Mutations in a minibinder against the NikR nickel-binding domain

The target was the C-terminal nickel-binding domain of a NikR-type transcription factor, or a protein containing that domain, from Bacteroidota.

Target sequence: MEKKLGAILIVVQDRSAVLKLQEILTKYASIIKSRQGINMQDEGYSVITLVVQGDNDTLNALTGKLGRISGLQAKIISLNIKKEEI

The site combined a helical stretch of the target, running from R15 to about S30, with neighboring strands that carry R35, G37, N39, S46 and I48. The binder was a helical protein of 94 residues.

Starting binder sequence: SSEEKLDRASKKIKELAKKVREAGKKGKSSRAVRRIVRKFAKENPEEMKVYWEVLKQALELISLDELAEIVGERFGISARNAKVLIETLRELFN

A model of the two together, with the target as the first chain:
Amino acid sequence: MEKKLGAILIVVQDRSAVLKLQEILTKYASIIKSRQGINMQDEGYSVITLVVQGDNDTLNALTGKLGRISGLQAKIISLNIKKEEI
Amino acid sequence: SSEEKLDRASKKIKELAKKVREAGKKGKSSRAVRRIVRKFAKENPEEMKVYWEVLKQALELISLDELAEIVGERFGISARNAKVLIETLRELFN
Repeated sequence: MEKKLGAILIVVQDRSAVLKLQEILTKYASIIKSRQGINMQDEGYSVITLVVQGDNDTLNALTGKLGRISGLQAKIISLNIKKEEI
Repeated sequence: SSEEKLDRASKKIKELAKKVREAGKKGKSSRAVRRIVRKFAKENPEEMKVYWEVLKQALELISLDELAEIVGERFGISARNAKVLIETLRELFN
């Protein structure tokens, strides 16, 4: 079984998207290993960073839901963490 | 599952919002709204704690006044009463 490790950067430009975003992240809490949020008020946007780890289907479902939210941008970087000799 | 817990919490926050909306239509004070929220949260502690976590995480990204406007719009209550709701859940669960 392969688990993927990912990092997600989310920039929220439309503040009205924040509640929907947080509801989605709560839904996927089991794969979120860490999260940090910053209100960049002077810049006019907010930032969330996530470290995620889970099976490919669950990670794809999260990224798909994030991609459907207007008013934010999300970028995802992932790595396959392979176990030696497995 | 986290999805099932959020679904239940979302149903309960909608029920609470209806009670707050009706209190607002009757011109009830902020103190009365606070009592409604506290009573509901005591009756539904798990669901309200789950939704409080959503609100708590949102407060890392936006101000309380901004969140009150968004919650008020989402649930059909005044921003003032939404703020009372948020503050009351914070007092109970933070």

All structures and effects on binding described here were computed, and none was measured in an experiment.

At the start, the binder's first helix brought S2 and L6 against target K27, with L6 also reaching E23 and T26. Binder Y51, V54 and Q57, in the third helix, faced target E23, Q22, T26 and R35, while binder L61 lay between the target's helix and strands. From the fourth helix, binder E66 and R74 formed salt bridges with target R15 and E23, respectively. Each variant was built on the best design so far, called the reference, and compared with it. Mutations always refer to the binder.

S2P/L6F left predicted binding essentially unchanged. Phenylalanine covered the same target residues as leucine had, E23, T26 and K27. Proline lay against target A29 and S30 instead of K27, and binder D7 gained a salt bridge to K27. These rearrangements brought no net benefit, and the starting design remained the reference.

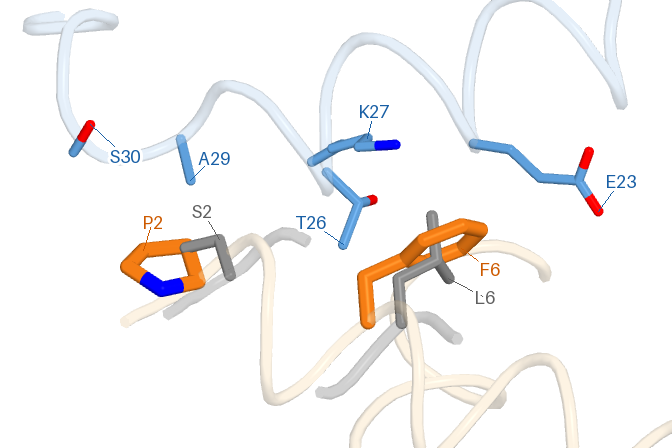
S2P and L6F beside target E23, T26, K27, A29 and S30, with old side chains in gray, new ones in orange and target residues in blue. In every panel, a dashed line is a polar contact in that particular model; only those that persist from model to model count as bonds in the text.

Y51I/R74N gave a large predicted loss. Both original side chains had engaged target E23, tyrosine through a hydrogen bond and arginine through a salt bridge. Isoleucine made no lasting target contact, and the short asparagine only grazed target L19, against which arginine had rested. Depriving the E23 carboxylate of both partners was a likely cause, although the share of each mutation was unknown. Neither was kept.

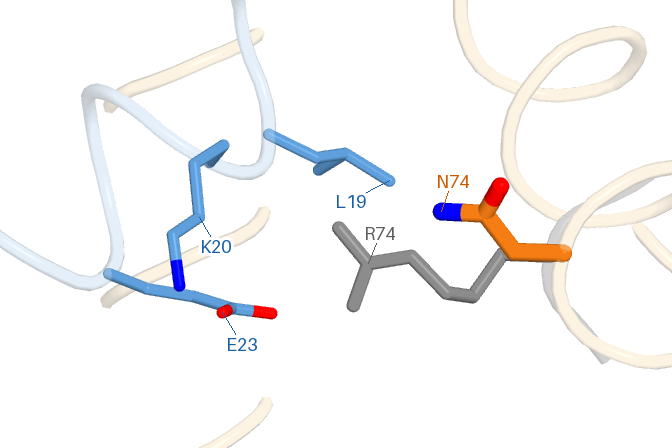
R74N with target L19, K20 and E23.

L67F/I70V, both in the fourth helix, was expected to enhance affinity. Leucine 67 had made no consistent contact with the target, whereas phenylalanine reached target L19. The smaller valine at 70 gave up L19 and stayed against target S16. Nearby, binder Q57 and A58 gained contacts with target Q22. The aromatic ring may have been a better cover for the hydrophobic L19 side chain, but the mutations were not tested apart. This variant became the reference.

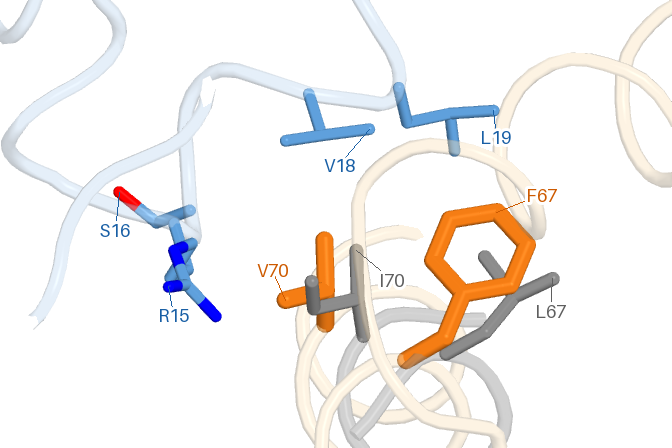
L67F and I70V with target R15, S16, V18 and L19.

G72A was computed to be unfavorable. Neither glycine nor alanine held a contact with the target at this fourth-helix position, so any effect was presumably indirect. Binder Q57 and A58 lost their new contacts with target Q22, while binder I62 regained one with V18. The added methyl group may have shifted the binder's helices, but the contacts did not establish a cause. Glycine was retained.

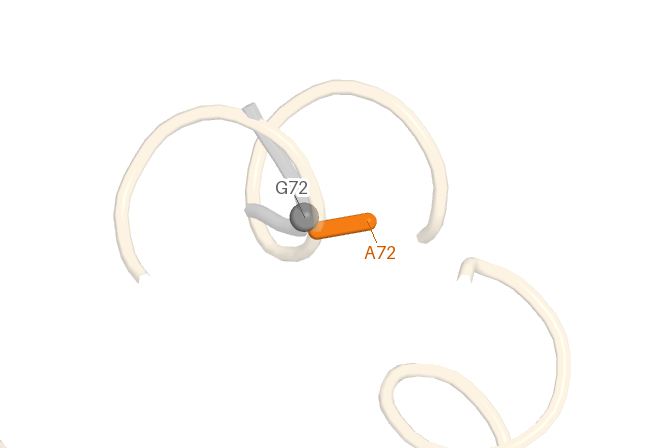
G72A, with no target residue close enough to be drawn.

R74K was predicted to destabilize the complex. Lysine still lay against target L19, but the salt bridge to E23 disappeared. Positive charge alone thus seemed insufficient: arginine's longer reach and broad guanidinium group probably let it lie along the leucine and pair with the glutamate at once. The result agreed with the earlier variant containing R74N, and arginine stayed.

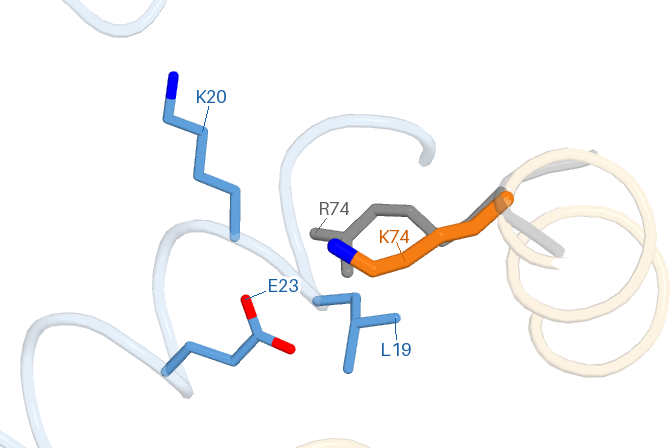
R74K with target L19, K20 and E23.

L6Y/E53Q produced a predicted gain. Tyrosine occupied the same patch as leucine, over target E23, T26 and K27, and glutamine 53 only brushed T26. The clearer change was at the binder's N-terminus, where S2 now hydrogen-bonded to the backbone of target K27 and S30, and E3 formed a backbone-to-backbone hydrogen bond with K27. Binder Q57 and A58 lost their contacts with target Q22. Tyrosine may have seated the first helix better, though removing the charge at 53 could also have contributed. Both mutations were carried forward.

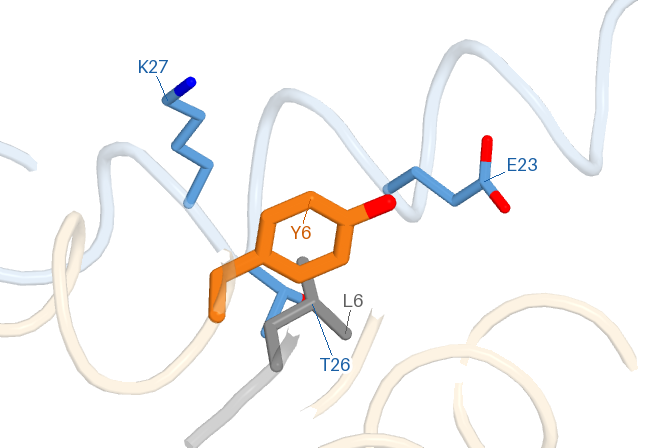
L6Y with target E23, T26 and K27.

Q57G was computed to be favorable. This third-helix glutamine had rested against target R35 and hydrogen-bonded to it, whereas glycine made only marginal contact with Q22 and R35. Binder V70 gained contact with target R15, while binder Y51 and L61 lost close contact with E23 and V18, respectively. The contacts did not readily explain the improvement. One possibility was that a side chain here crowded the target and cost more than its hydrogen bond returned. The glycine variant became the reference.

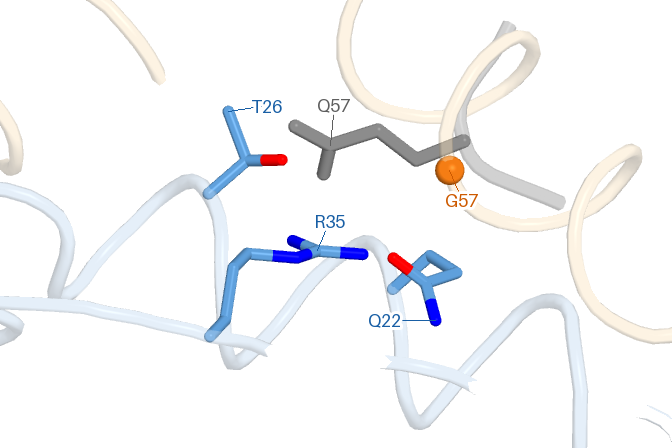
Q57G with target Q22, T26 and R35.

Q53F/E60Y was expected to reduce affinity. Neither new ring on the third helix found much target surface. Phenylalanine skimmed target T26 as glutamine had, and tyrosine sat at the fringe of I38 and N39, where glutamate had been loosely near R35 and N39. Binder L61 gained contacts with target V18 and G37, and binder E3 lost one with Y28. Removing a negative charge near R35 may have mattered, but the cause was unclear. The pair was dropped.

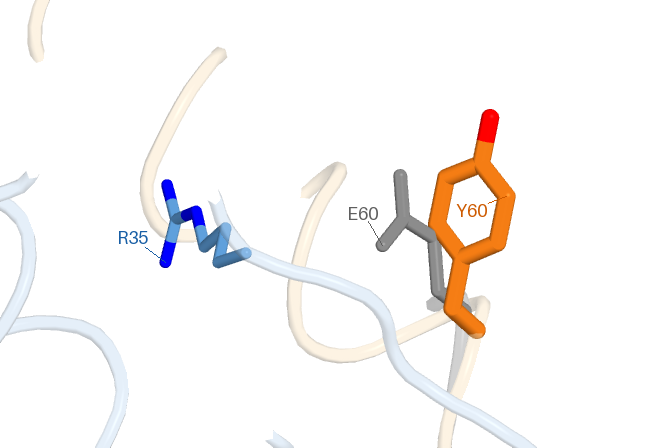
E60Y with target R35.

With V54Y/A58T, the predicted loss was large. No reliable binding arrangement emerged, so new contacts could not be read. In the reference, valine 54 fitted against target Q22, E23 and T26, and alanine 58 lay just off V18 and Q22. Both mutations added bulk where the third helix faced the target helix, which suggested a steric conflict from one or both. The reference was unchanged.

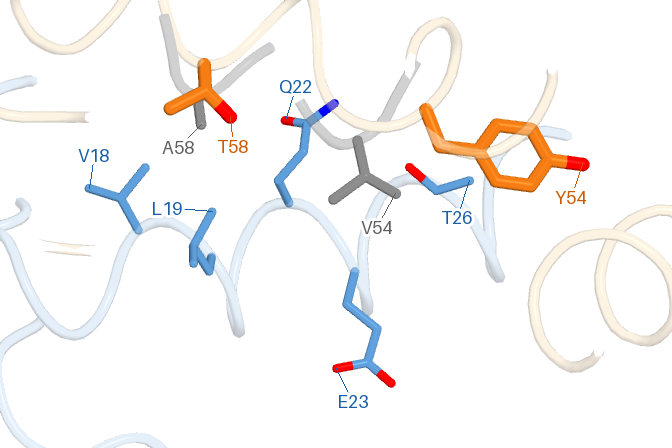
V54Y and A58T with target V18, L19, Q22, E23 and T26.

Y6R/V54D was computed to be strongly unfavorable, and the binder's placement was again uncertain. Tyrosine and valine had both covered target E23 and T26. In the same arrangement, aspartate would have put a negative charge beside target E23, and arginine a positive charge near K27. Repulsion and the cost of burying charge were plausible explanations, and neither mutation was adopted.

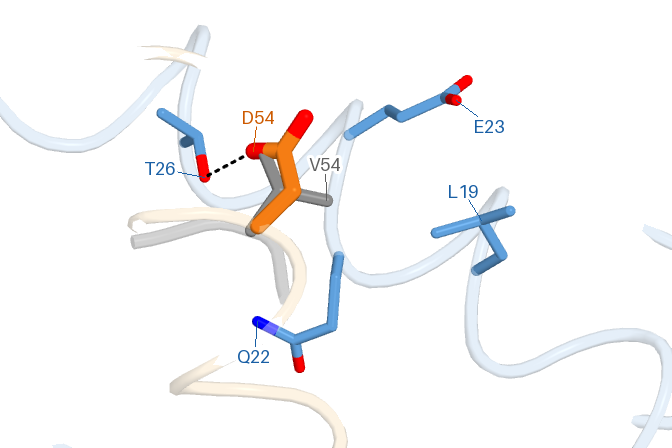
V54D with target L19, Q22, E23 and T26.

E3D/V54H was expected to reduce affinity sharply. The complex could not be modelled with confidence. Glutamate 3 had lain against target K27 and Y28, and the shorter aspartate might have weakened that contact, while histidine placed a polar ring in the space valine had filled. Every replacement of V54 had now accompanied a large predicted loss. This pointed to a need for a compact nonpolar side chain, though each had come with a second mutation. E3 and V54 stayed.

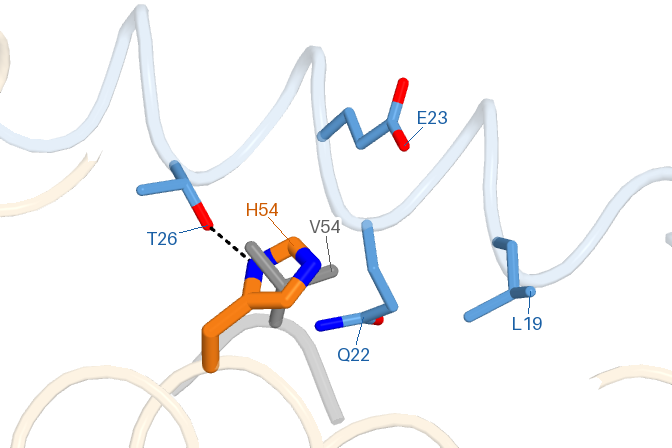
V54H with target L19, Q22, E23 and T26.

Y6A resulted in a predicted loss. Alanine still touched target T26 and K27 but no longer reached E23. Binder S2 also lost its hydrogen bond to the backbone of target A29, and binder E3 its contact with Y28. As a single mutation, this showed that tyrosine contributed to the modelled binding, probably by covering the patch and steadying the N-terminus. Tyrosine was kept.

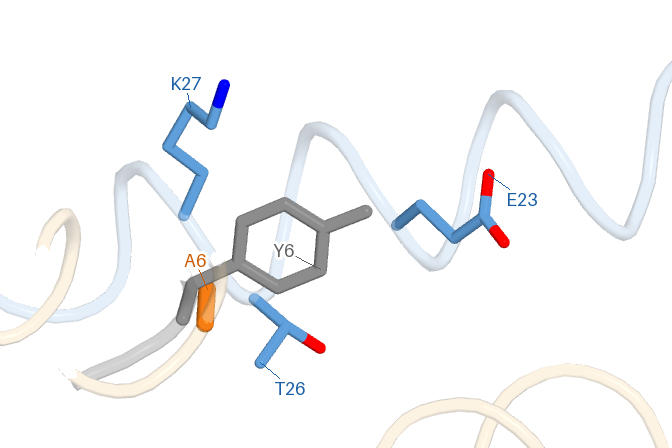
Y6A with target E23, T26 and K27.

I62L/V70I was computed to be about neutral. Leucine at loop position 62 met target R15 and V18 just as isoleucine had, and restoring isoleucine at 70 added contact with target L19. Binder L61 gained contact with target V18 but lost its backbone hydrogen bond to S46. Both positions appeared to tolerate similar aliphatic residues, which hinted that L67F had driven the earlier predicted gain. The reference stood.

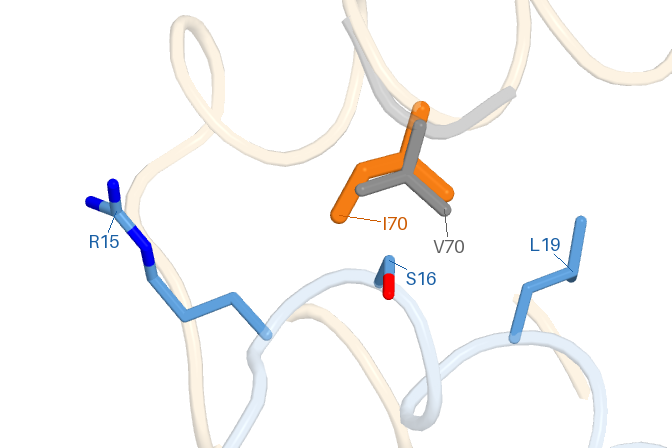
V70I with target R15, S16 and L19.

S2D/L61M was predicted to destabilize the complex substantially. Methionine reached further than leucine, adding target V12, V18 and L21 to the contacts with S46 and I48. At the N-terminus, however, serine had hydrogen-bonded to the backbone of target K27, A29 and S30, and aspartate kept only the bond to S30. Binder E3 lost its backbone bond to K27 and binder D7 its salt bridge, although Y6 gained a hydrogen bond to target E23. Aspartate's side chain cannot donate a hydrogen bond as serine's does, which may have loosened this end, but a cost from methionine could not be excluded. Both were discarded.

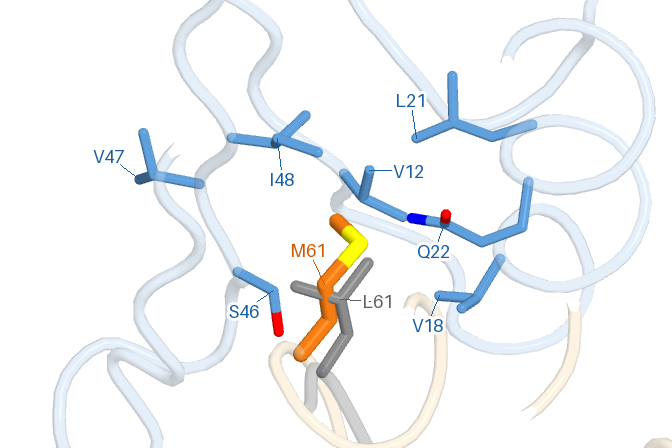
L61M with target V12, V18, L21, Q22, S46, V47 and I48.

G57L/F75K led to a large predicted loss. Leucine pressed against target Q22 and R35, refilling the space glycine had opened. In the fourth helix, phenylalanine had been at the edge of target L19, and lysine only grazed E23. Binder R74 came close to the like-charged target K20, and binder S2 and E3 lost hydrogen bonds to the target backbone. Crowding at 57 would fit the Q57G result, but replacing a hydrophobic ring with a charge could also have disturbed the binder. The variant was set aside.

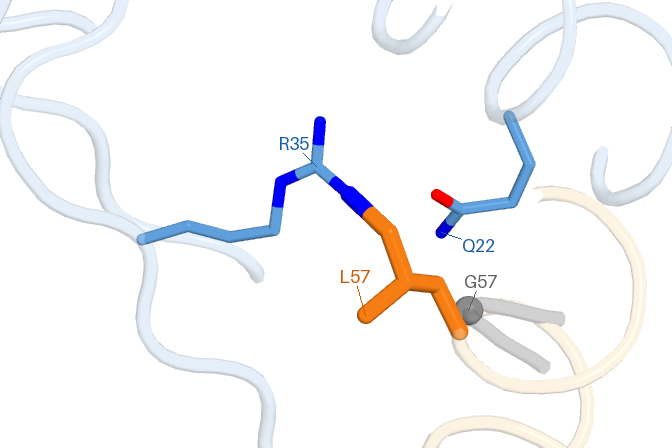
G57L with target Q22 and R35.

A58G/E66D was predicted to stabilize the complex. Glycine, like alanine, had little contact with target V18 and Q22, and aspartate preserved the salt bridge to target R15. The additions lay elsewhere: binder L61 and F67 both met target V18, and binder I62 reached Q41. Shortening these side chains may have let the hydrophobic residues settle closer, with neither mutation individually credited. Both were kept.

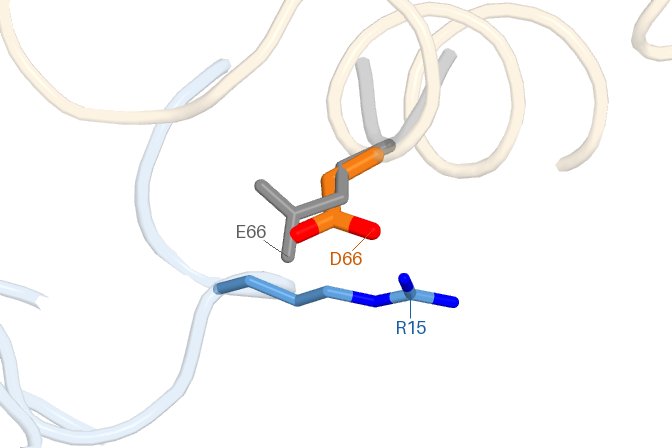
E66D with target R15.

This last variant was the best overall. It carried L6Y/E53Q/Q57G/A58G/E66D/L67F/I70V and showed a large predicted gain over the starting design, with a confidently modelled interface.

Final binder sequence: SSEEKYDRASKKIKELAKKVREAGKKGKSSRAVRRIVRKFAKENPEEMKVYWQVLKGGLELISLDDFAEVVGERFGISARNAKVLIETLRELFN

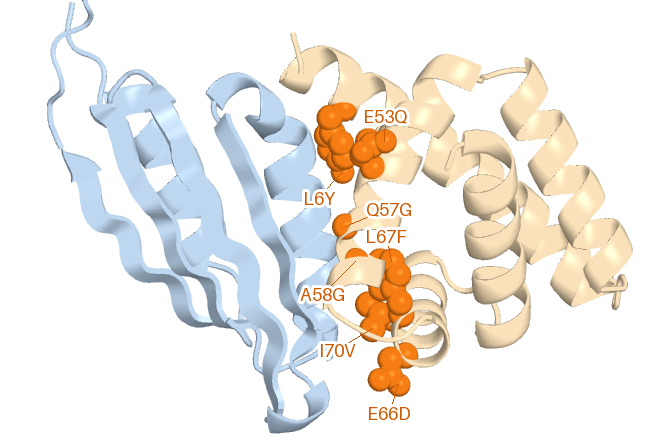
The whole final complex, with the target in pale blue, the binder in pale orange and side chains that differ from the start as orange spheres.

The predictions favored a binder that covered target V18 and L19 with hydrophobic side chains, using L61, I62, F67 and V71, with L61 extending to target S46 and I48. Polar partners flanked this patch. Target R15 paired with the binder's acidic D66 and E69, and target E23 with binder Y51 and R74, where arginine was preferred to lysine. Along target E23, T26 and K27, the models favored tyrosine at binder position 6 and a compact valine at 54. Binder S2 and E3 fastened the N-terminus to the target backbone, and D7 paired with target K27.

Opposite target Q22, the predictions favored very little side chain, with glycine at binder position 57 and, less certainly, 58. They argued against bulk or charge at 54, large residues at 57, alanine at 6 or 72, and changes that stripped target E23 of its partners or weakened the N-terminal hydrogen bonds. Aromatic rings added at the margin, at 53 and 60, were also disfavored as a pair.